Substitutions in an antibody Fv modelled against a pPIWI-associating nuclease group 2 domain

The target was a predicted pPIWI-associating nuclease group 2 domain-containing protein from Alphaproteobacteria, possibly one domain of it.

Target sequence: MSEIDEEKAQDLKERIVRILRATDVSTTDAWQDLSVLSFNTVVDSLETFEDEIFVTDKHFFGPILWHVTLNYDDDDGGITISESFPGKFEGELSDDGGTITVSQVTADTSSFYK

Starting Fv, numbered sequentially along each chain: VH: QVQLQQSGPEDVKPGASVKISCKASGYSSSFNRAHWNWVKQSPGKGLEWLAHIQSEDNKHYNPSLKSRATLTVDKSSSTVYLELRSLTSEDSSVYYCARKAVTAEKYYMDYWGQGTTVTVSS VL: DIVMTQTPSSLPVSLGDQASISCRSSQSLLIPPGITFLEWYLQKPGQSPKLLIYKLSNRASGVPDRFSGSGSGTDFTLKISRVEAEDLGIYYCFQTLQVPYTFGAGTKLELK

Predicted complex (target, then binder):
């Protein structure tokens, strides 16, 4: 693979990361699983792993890590727990490669209950 | 095989600082999806949790450290650092790093370093 | 801070005995979803601690089924159904509900 092709692949991954970090979590499938973990789940950050993003043809996918604050009520105050959950994303490039669309962003919270 | 390798022993004077490293080797690509913890053990005594880093923006420290500690992570090298400042003889201990995996399948401290002995003596 | 009180401090046994180690927390470690943030560790002489039990009763990978954890929100027990020589060492309970996370003082399982 040429040095130019490697530079273009790295630039694409950086663009994907920027779109992921700008994504409103409330619009994703991940929120369905995160929001139910506590009285008021707060997403503190989304961590990405650029070197683990794969692009095949016009399709891309990779892992993410959700860092959250879980809140539980009681009479005189609350319990606050900091936790993290794995997830993944995938998406598509337009036919001309000019548009990047993230089609799925998920969280796997099954570890919380095991 | 996966190992957490900590930096070697430190013999220092009161008031000095140390920076202990903890590096993963022989890892898979998912190894960095983890919370990193530090645990202290004084000679002949029990365990004390000192601090963890869940992400660069989310670190928690035991108040017993009295703001004398700083955790950092270099994700590209899978290395965690604990800096301890203003050392006294009470800081003479073995310091362990421990990894807590954050995956759908594992969510406990599954790997521990070999420990780093810090000796503070005048 | 959540205080973890562990008893006994020393537990002399013969190989093949059942052993029981108790731990009590100063506040409940149970949250409304039914999850208890309690762990058990074993530290053998000259070694790093090793996880045995997480979330009250789940055995970590590779831990034999002779180890079992149980308890309530504040009272916890680690049982070893048949002690083997490899089980000797110091056992710690550990809470991960609230920072600072805290260990019990340890229970030394040793031969009579």
């Amino acid at each position: 693979m040429s040095e130019i092709d490697e530079e273009k692949a790295q630039d694409l991954k950086e663009r994907i990361v920027r779109i992921l970090r700008a994504t409103d979590v409330s619009t994703t499938d991940a929120w369905q699983d995160l929001s139910v973990l506590s009285f008021n789940t707060v997403v503190d950050s989304l961590e990405t792993f650029e070197d683990e993003i794969f692009v095949t043809d016009k399709h891309f996918f990779g892992p993410i890590l959700w860092h959250v604050t879980l809140n539980y009520d009681d009479d005189d105050g609350g319990i606050t727990i900091s936790e993290s959950f794995p997830g993944k994303f995938e998406g598509e490039l337009s036919d001309d490669g000019g548009t990047i669309t993230v089609s799925q962003v998920t969280a796997d919270t099954s570890s919380f209950y095991k | 095989q996966v190992q957490l390798q900590q930096s070697g022993p430190e013999d220092v004077k009161p008031g000095a600082s140390v920076k202990i490293s903890c590096k993963a080797s022989g890892y898979s690509s998912s190894f960095n999806r983890a919370h990193w913890n530090w645990v202290k053990q004084s000679p002949g005594k029990g365990l004390e949790w000192l601090a963890h880093i869940q992400s660069e923006d989310n670190k928690h420290y035991n108040p017993s450290l009295k703001s004398r500690a700083t955790l950092t992570v270099d994700k590209s090298s899978s290395t965690v650092y604990l800096e301890l400042r203003s050392l006294t003889s009470e800081d003479s201990s073995v310091y362990y790093c421990a990894r807590k995996a954050v995956t759908a399948e594992k969510y406990y401290m599954d790997y521990w370093g070999q420990g780093t002995t810090v000796t503070v003596s005048s | 801070d959540i205080v973890m009180t562990q008893t006994p401090s020393s537990l002399p046994v013969s190989l093949g005995d059942q052993a029981s180690i108790s731990c009590r927390s100063s506040q409940s470690l149970l949250i409304p979803p039914g999850i208890t943030f309690l762990e058990w560790y074993l530290q053998k002489p000259g070694q790093s601690p090793k996880l045995l039990i997480y979330k009250l009763s789940n055995r970590a990978s590779g831990v034999p089924d002779r180890f079992s954890g149980s308890g309530s929100g504040t009272d916890f027990t680690l049982k070893i159904s048949r002690v083997e020589a490899e089980d000797l060492g110091i056992y710690y309970c550990f809470q991960t509900l609230q920072v600072p996370y805290t260990f019990g003082a340890g229970t030394k399982l040793e031969l009579k």

All structures and binding outcomes here were computed, and none came from an assay.

Trial 1 changed light-chain Ile35 to Thr and Phe37 to Met, both in CDR-L1. Ile35 had rested against the target's helical Phe112 and Tyr113, and Phe37 against its strand residue Ile81. Introduced into the starting design, the pair produced a large loss in predicted binding. No reliable pose emerged, possibly because polar threonine and flexible methionine covered this hydrophobic surface less well.

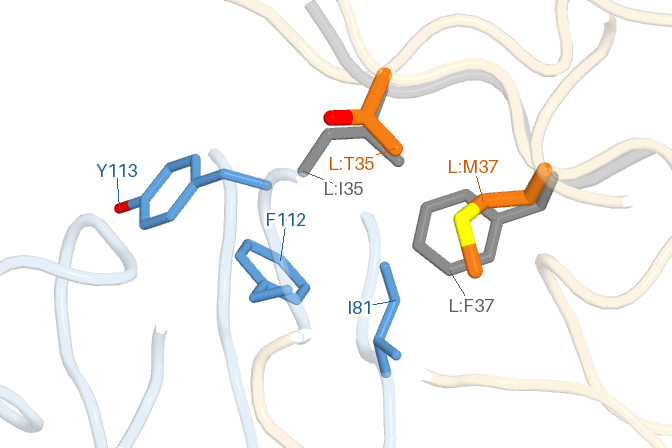
Light-chain Ile35 to Thr and Phe37 to Met, overlaid on the earlier pose near target Ile81, Phe112 and Tyr113, with old side chains gray, new ones orange and target residues blue. Only one of the repeated predictions is pictured each time, with dashes for its possible hydrogen bonds; the text goes by what most predictions agree on, which may be fewer bonds.

Trial 2 changed heavy-chain Thr103 to Asn and Tyr107 to Gln in CDR-H3. Thr103 had grazed target Pro86 and Ser111, while Tyr107 had no consistent contact. The running best, still the starting design, remained by far the better predicted binder. The variant could not be placed confidently, which such sparse contacts did not explain.

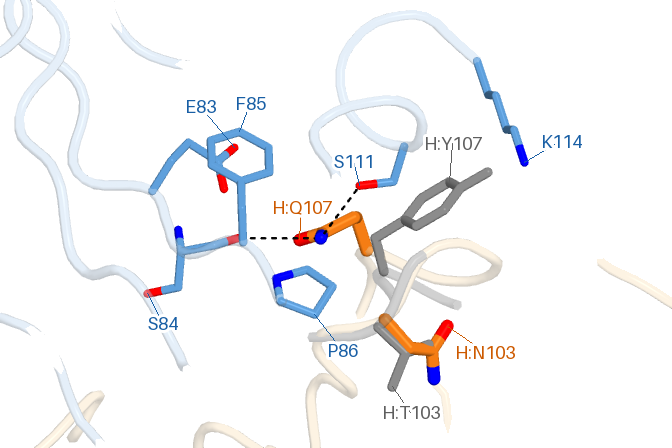
Heavy-chain Thr103 to Asn and Tyr107 to Gln near target Glu83, Phe85, Pro86 and Ser111.

Trial 3 changed heavy-chain Arg33 to His in CDR-H1. The arginine had lain against target Phe49, Pro63 and Leu65 and formed a salt bridge with Glu52. When histidine was introduced, predicted binding improved, and the variant became the running best. His33 kept Phe49 and Pro63, released Leu65 and hydrogen-bonded to Glu52. Heavy-chain Gln54 gained a hydrogen bond to target Ser82, while heavy-chain Ser29 lost touch with Glu52. A compact polar ring may have suited this mixed hydrophobic and acidic patch better than a long charged chain.

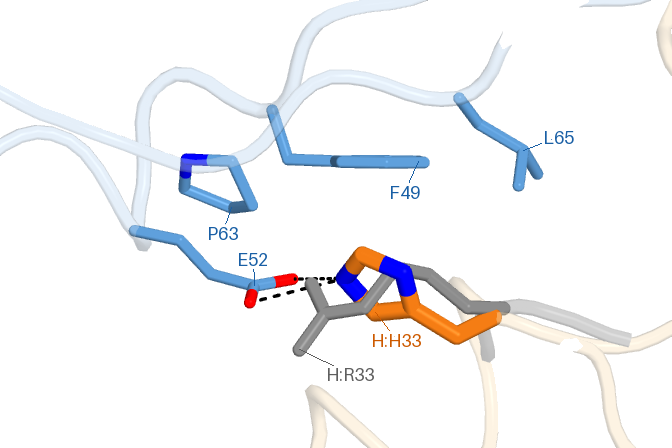
Heavy-chain Arg33 to His beside target Phe49, Glu52, Pro63 and Leu65.

Trial 4 changed heavy-chain Asn32 to Arg and His33 to Phe. Both CDR-H1 residues had touched target Phe49 and hydrogen-bonded to Glu52, and His33 also met Pro63. Per the model, binding moved sharply downward, and the pose became uncertain. Phenylalanine cannot replace histidine's hydrogen bond and arginine may have crowded the site, but their effects were not separated.

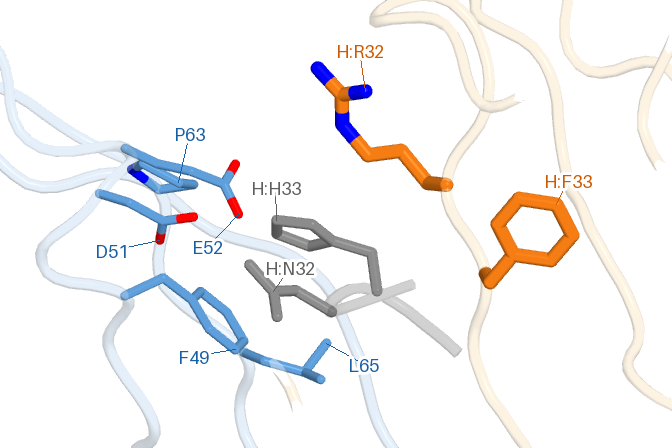
Heavy-chain Asn32 to Arg and His33 to Phe, overlaid on the earlier pose near target Phe49, Glu52 and Pro63.

Trial 5 changed heavy-chain Asn32 to Gly and light-chain Ile31 to Ser. Asn32 had engaged target Phe49 and Glu52, and Ile31, in CDR-L1, had nestled among target Tyr72, Ile81 and Phe112. Together the substitutions produced a large loss in computed binding. No dependable pose was found, plausibly because both polar and hydrophobic contacts had been stripped away.

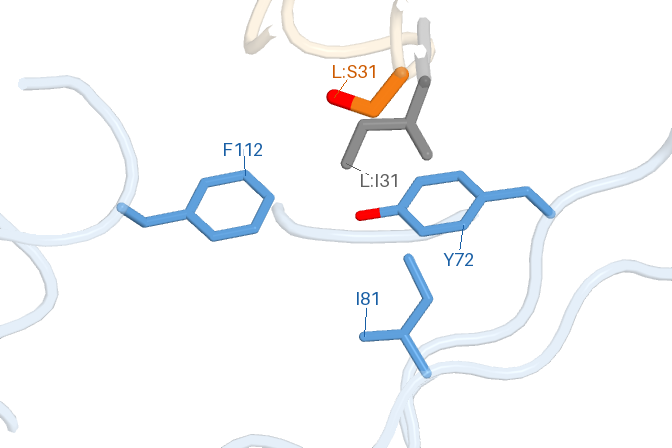
Light-chain Ile31 to Ser beside target Tyr72, Ile81 and Phe112.

Trial 6 changed light-chain Leu97 to Arg in CDR-L3, where leucine had covered the target's strand residues Ile79 and Ile81. The running best was predicted to be much the better binder. The variant had no settled position, suggesting that a long, charged side chain fitted these aliphatic residues poorly.

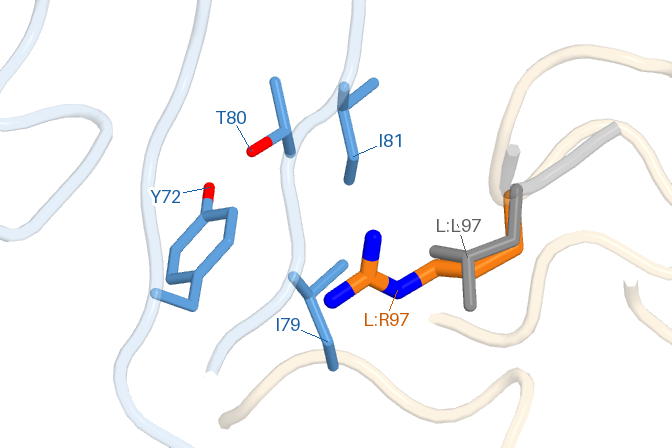
Light-chain Leu97 to Arg, overlaid on the earlier pose near target Ile79 and Ile81.

Trial 7 changed heavy-chain Ser28 to His in CDR-H1 and Gln54 to Asn in CDR-H2. Ser28 had hydrogen-bonded to target Asp51, and Gln54 to target Ser82, including its backbone. When both were introduced, predicted binding declined steeply. The pose was unresolved; histidine may have been too bulky, asparagine too short, or both.

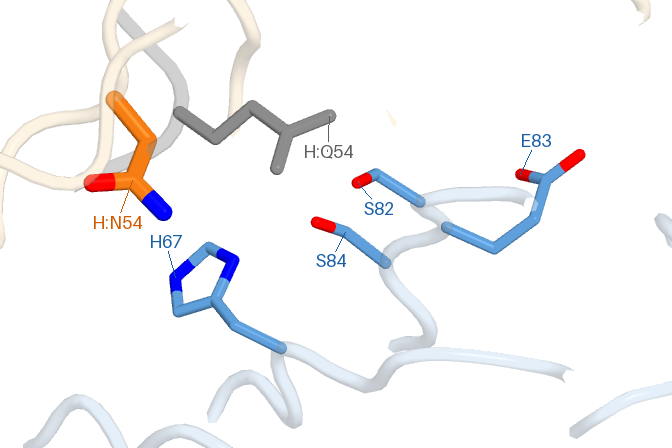
Heavy-chain Gln54 to Asn near target His67, Ser82, Glu83 and Ser84.

Trial 8 changed light-chain Pro32 to Leu in CDR-L1, where proline had leaned on target Tyr72. Modelled binding moved far downward, with no trustworthy pose. Leucine is also hydrophobic, so the missing feature was probably proline's ring, which stacks well on aromatics and restrains the backbone.

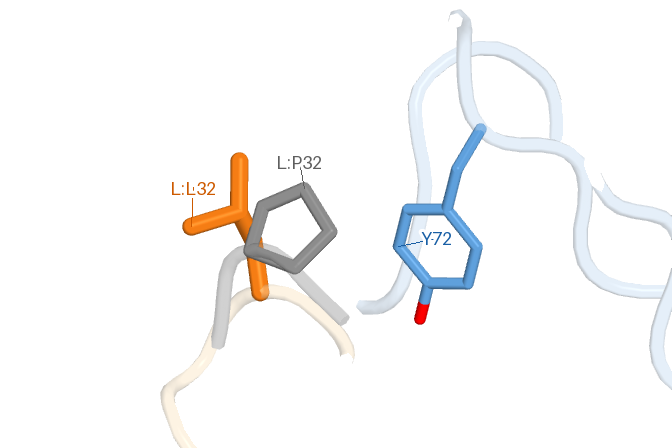
Light-chain Pro32 to Leu, overlaid on the earlier pose beside target Tyr72.

Trial 9 changed light-chain Tyr54 to Arg in the framework and Leu97 to Tyr. Tyr54 had brushed target Lys114, and Leu97 had covered target Ile79 and Ile81. The pair produced a large loss in predicted binding. Arg54 hydrogen-bonded to the Lys114 backbone, but Tyr97 retained only Ile79, and the pose shifted. Heavy-chain His33 left target Glu52 and Pro63 for Glu47, which lost its salt bridge to heavy-chain Lys75, and heavy-chain Gln54 bonded to the target's Glu83 backbone. Either larger side chain may have displaced the Fv, and the new bonds apparently did not compensate.

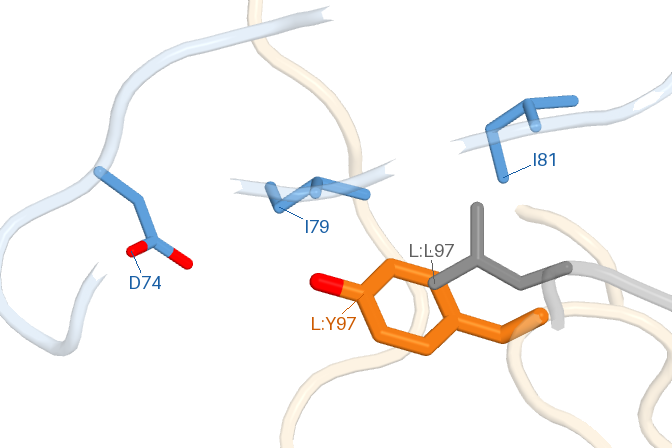
Light-chain Leu97 to Tyr near target Asp74, Ile79 and Ile81.

Trial 10 changed heavy-chain Asn32 to Ser, replacing the residue that touched target Phe49 and hydrogen-bonded to Glu52. The running best remained the better binder in the prediction. Ser32 kept Phe49 but lost the Glu52 bond, and heavy-chain Gln54 lost a hydrogen bond to target Ser82. Asparagine's amide probably had the appropriate reach for Glu52, consistent with the earlier glycine and arginine variants.

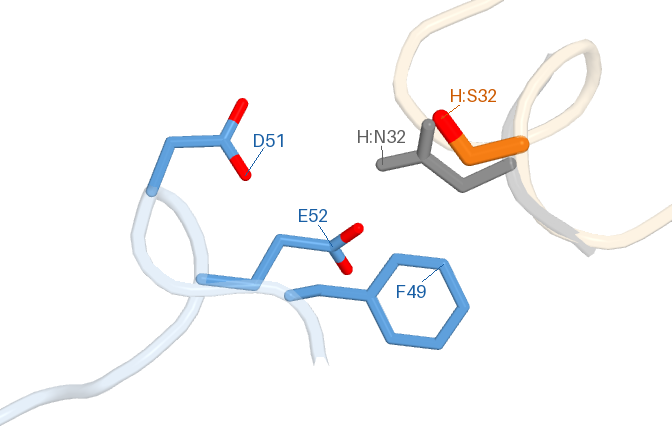
Heavy-chain Asn32 to Ser beside target Phe49, Asp51 and Glu52.

Trial 11 changed heavy-chain Asn58 to Asp in CDR-H2, where asparagine had lightly contacted target Asp44, His67 and Ser82. When aspartate was introduced, computed binding declined sharply, leaving no credible pose. Since the two residues are similar in shape, repulsion from Asp44 was a plausible cause.

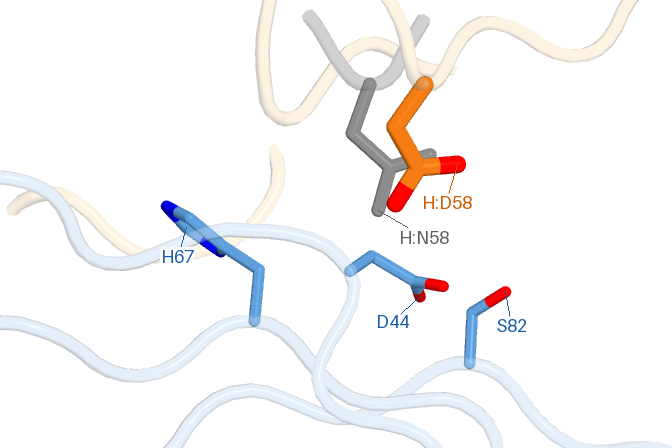
Heavy-chain Asn58 to Asp near target Asp44, His67 and Ser82.

Trial 12 changed light-chain Pro32 to Ala and light-chain Asn58 to Asp. Pro32 had rested on target Tyr72, and Asn58, in CDR-L2, had skimmed target Lys114. Per the model, binding moved steeply downward, and placement was unreliable. This fitted a need for proline's ring, as in trial 8, although aspartate may also have contributed.

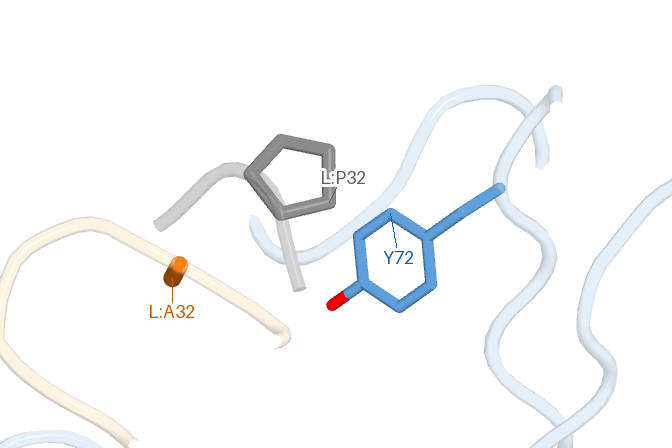
Light-chain Pro32 to Ala, overlaid on the earlier pose beside target Tyr72.

Trial 13 changed heavy-chain Ser55 to Thr in CDR-H2 and Val102 to Trp in CDR-H3. Ser55 had touched target His67, and Val102 had sat against the target's strand residues Leu65, Ser84 and Phe85. The substitutions produced a large loss in predicted binding, without a well-defined pose. Both added bulk, and either may have overfilled its site.

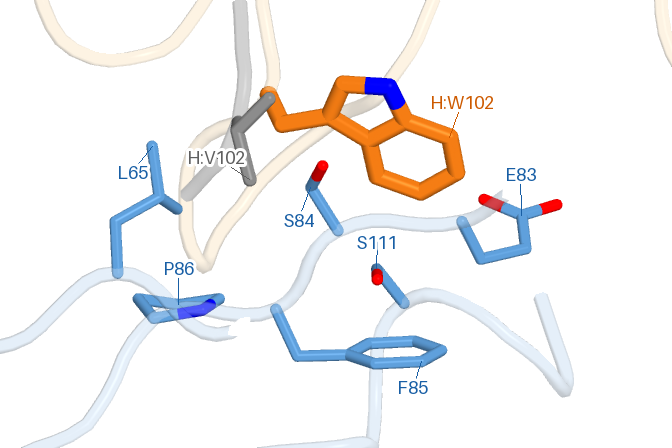
Heavy-chain Val102 to Trp near target Leu65, Ser84 and Phe85.

Trial 14 changed heavy-chain Glu56 to Asp in CDR-H2 and Tyr107 to His in CDR-H3. Neither original residue had made lasting contact with the target. The running best was outperformed in predicted binding, and both substitutions were carried forward. Asp56 stayed out of contact, whereas His107 hydrogen-bonded to target Glu83, Ser111 and the Ser84 backbone, and fitted against Glu83, Phe85 and Ser111. On the heavy chain, Gln54 lost a hydrogen bond to target Ser82, Val102 its contact with Phe85, and Ala104 its backbone bond to Ser110. A small ring able to donate and accept hydrogen bonds may have suited this site between strand and helix, though histidine was never tested alone.

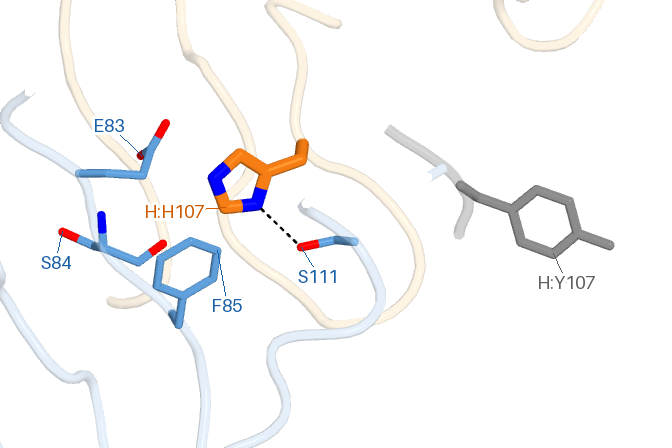
Heavy-chain Tyr107 to His near target Glu83, Ser84, Phe85 and Ser111, with the earlier binder overlaid on the new pose.

Trial 15 changed heavy-chain His60 to Tyr in CDR-H2, where histidine had only just reached target Ser82. When tyrosine was introduced, predicted binding declined greatly. Tyr60 pressed against Ser82 and hydrogen-bonded to it, and heavy-chain Val102 regained target Phe85. However, target Glu83 lost its salt bridge with heavy-chain Lys100 and its packing against His107, which suggested that engaging Glu83 mattered more than the added contacts.

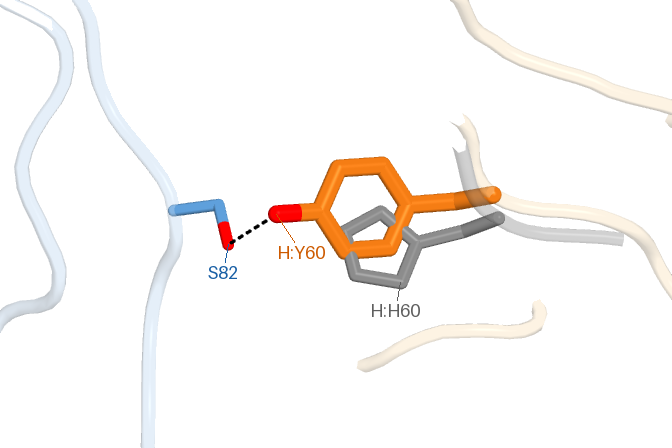
Heavy-chain His60 to Tyr beside target Ser82.

Trial 16 changed heavy-chain Ser55 to Asn, at the CDR-H2 position that touched target His67. Modelled binding moved far downward, and no convincing pose remained. Together with the threonine variant in trial 13, this suggested little room for anything larger than serine.

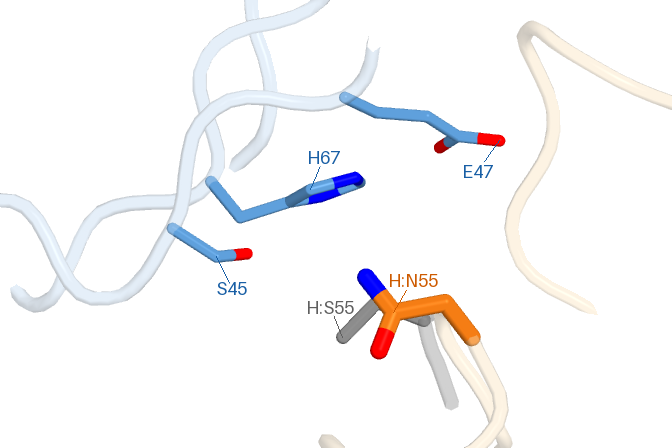
Heavy-chain Ser55 to Asn near target Ser45, Glu47 and His67.

The best design overall came from trial 14 and carried heavy-chain Arg33 to His, Glu56 to Asp and Tyr107 to His. It had a confidently modelled interface and was predicted to bind far better than the starting design.

Final sequence: VH: QVQLQQSGPEDVKPGASVKISCKASGYSSSFNHAHWNWVKQSPGKGLEWLAHIQSDDNKHYNPSLKSRATLTVDKSSSTVYLELRSLTSEDSSVYYCARKAVTAEKHYMDYWGQGTTVTVSS VL: DIVMTQTPSSLPVSLGDQASISCRSSQSLLIPPGITFLEWYLQKPGQSPKLLIYKLSNRASGVPDRFSGSGSGTDFTLKISRVEAEDLGIYYCFQTLQVPYTFGAGTKLELK

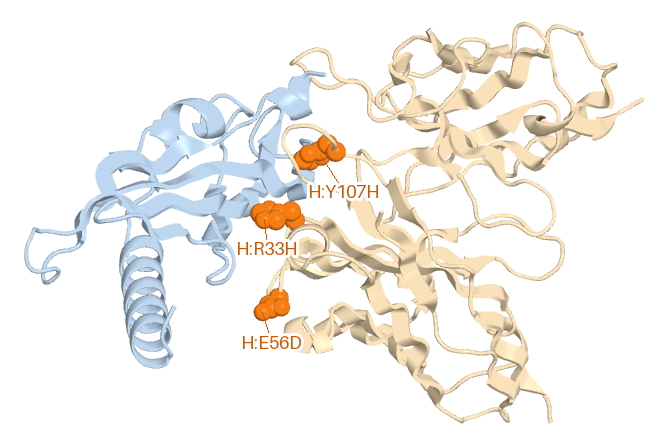
The final complex, with the target pale blue, the binder pale orange and side chains differing from the start as orange spheres.

On the heavy chain, the predictions favored compact polar side chains facing the target's acidic residues: Asn32 and His33 at Phe49 and Glu52, and His107 between Glu83, Phe85 and Ser111. Heavy-chain Lys75 and Lys100 paired with target Glu47 and Glu83, His35 and Gln54 hydrogen-bonded to target Ser84 and Ser82, and the small Ser55 and Val102 fitted against target His67 and Leu65.

On the light chain, they favored retaining hydrophobic Ile31, Pro32, Pro33, Ile35, Phe37 and Leu97 over target Tyr72, Ile79, Ile81, Phe112 and Tyr113, with light-chain Lys55 bonding to the backbone of target Ser111 and Phe112. They disfavored charge at light-chain position 97, loss of light-chain Pro32, shortening heavy-chain Asn32, enlarging heavy-chain Ser55, placing an acid near target Asp44, and gaining contacts at the expense of target Glu83.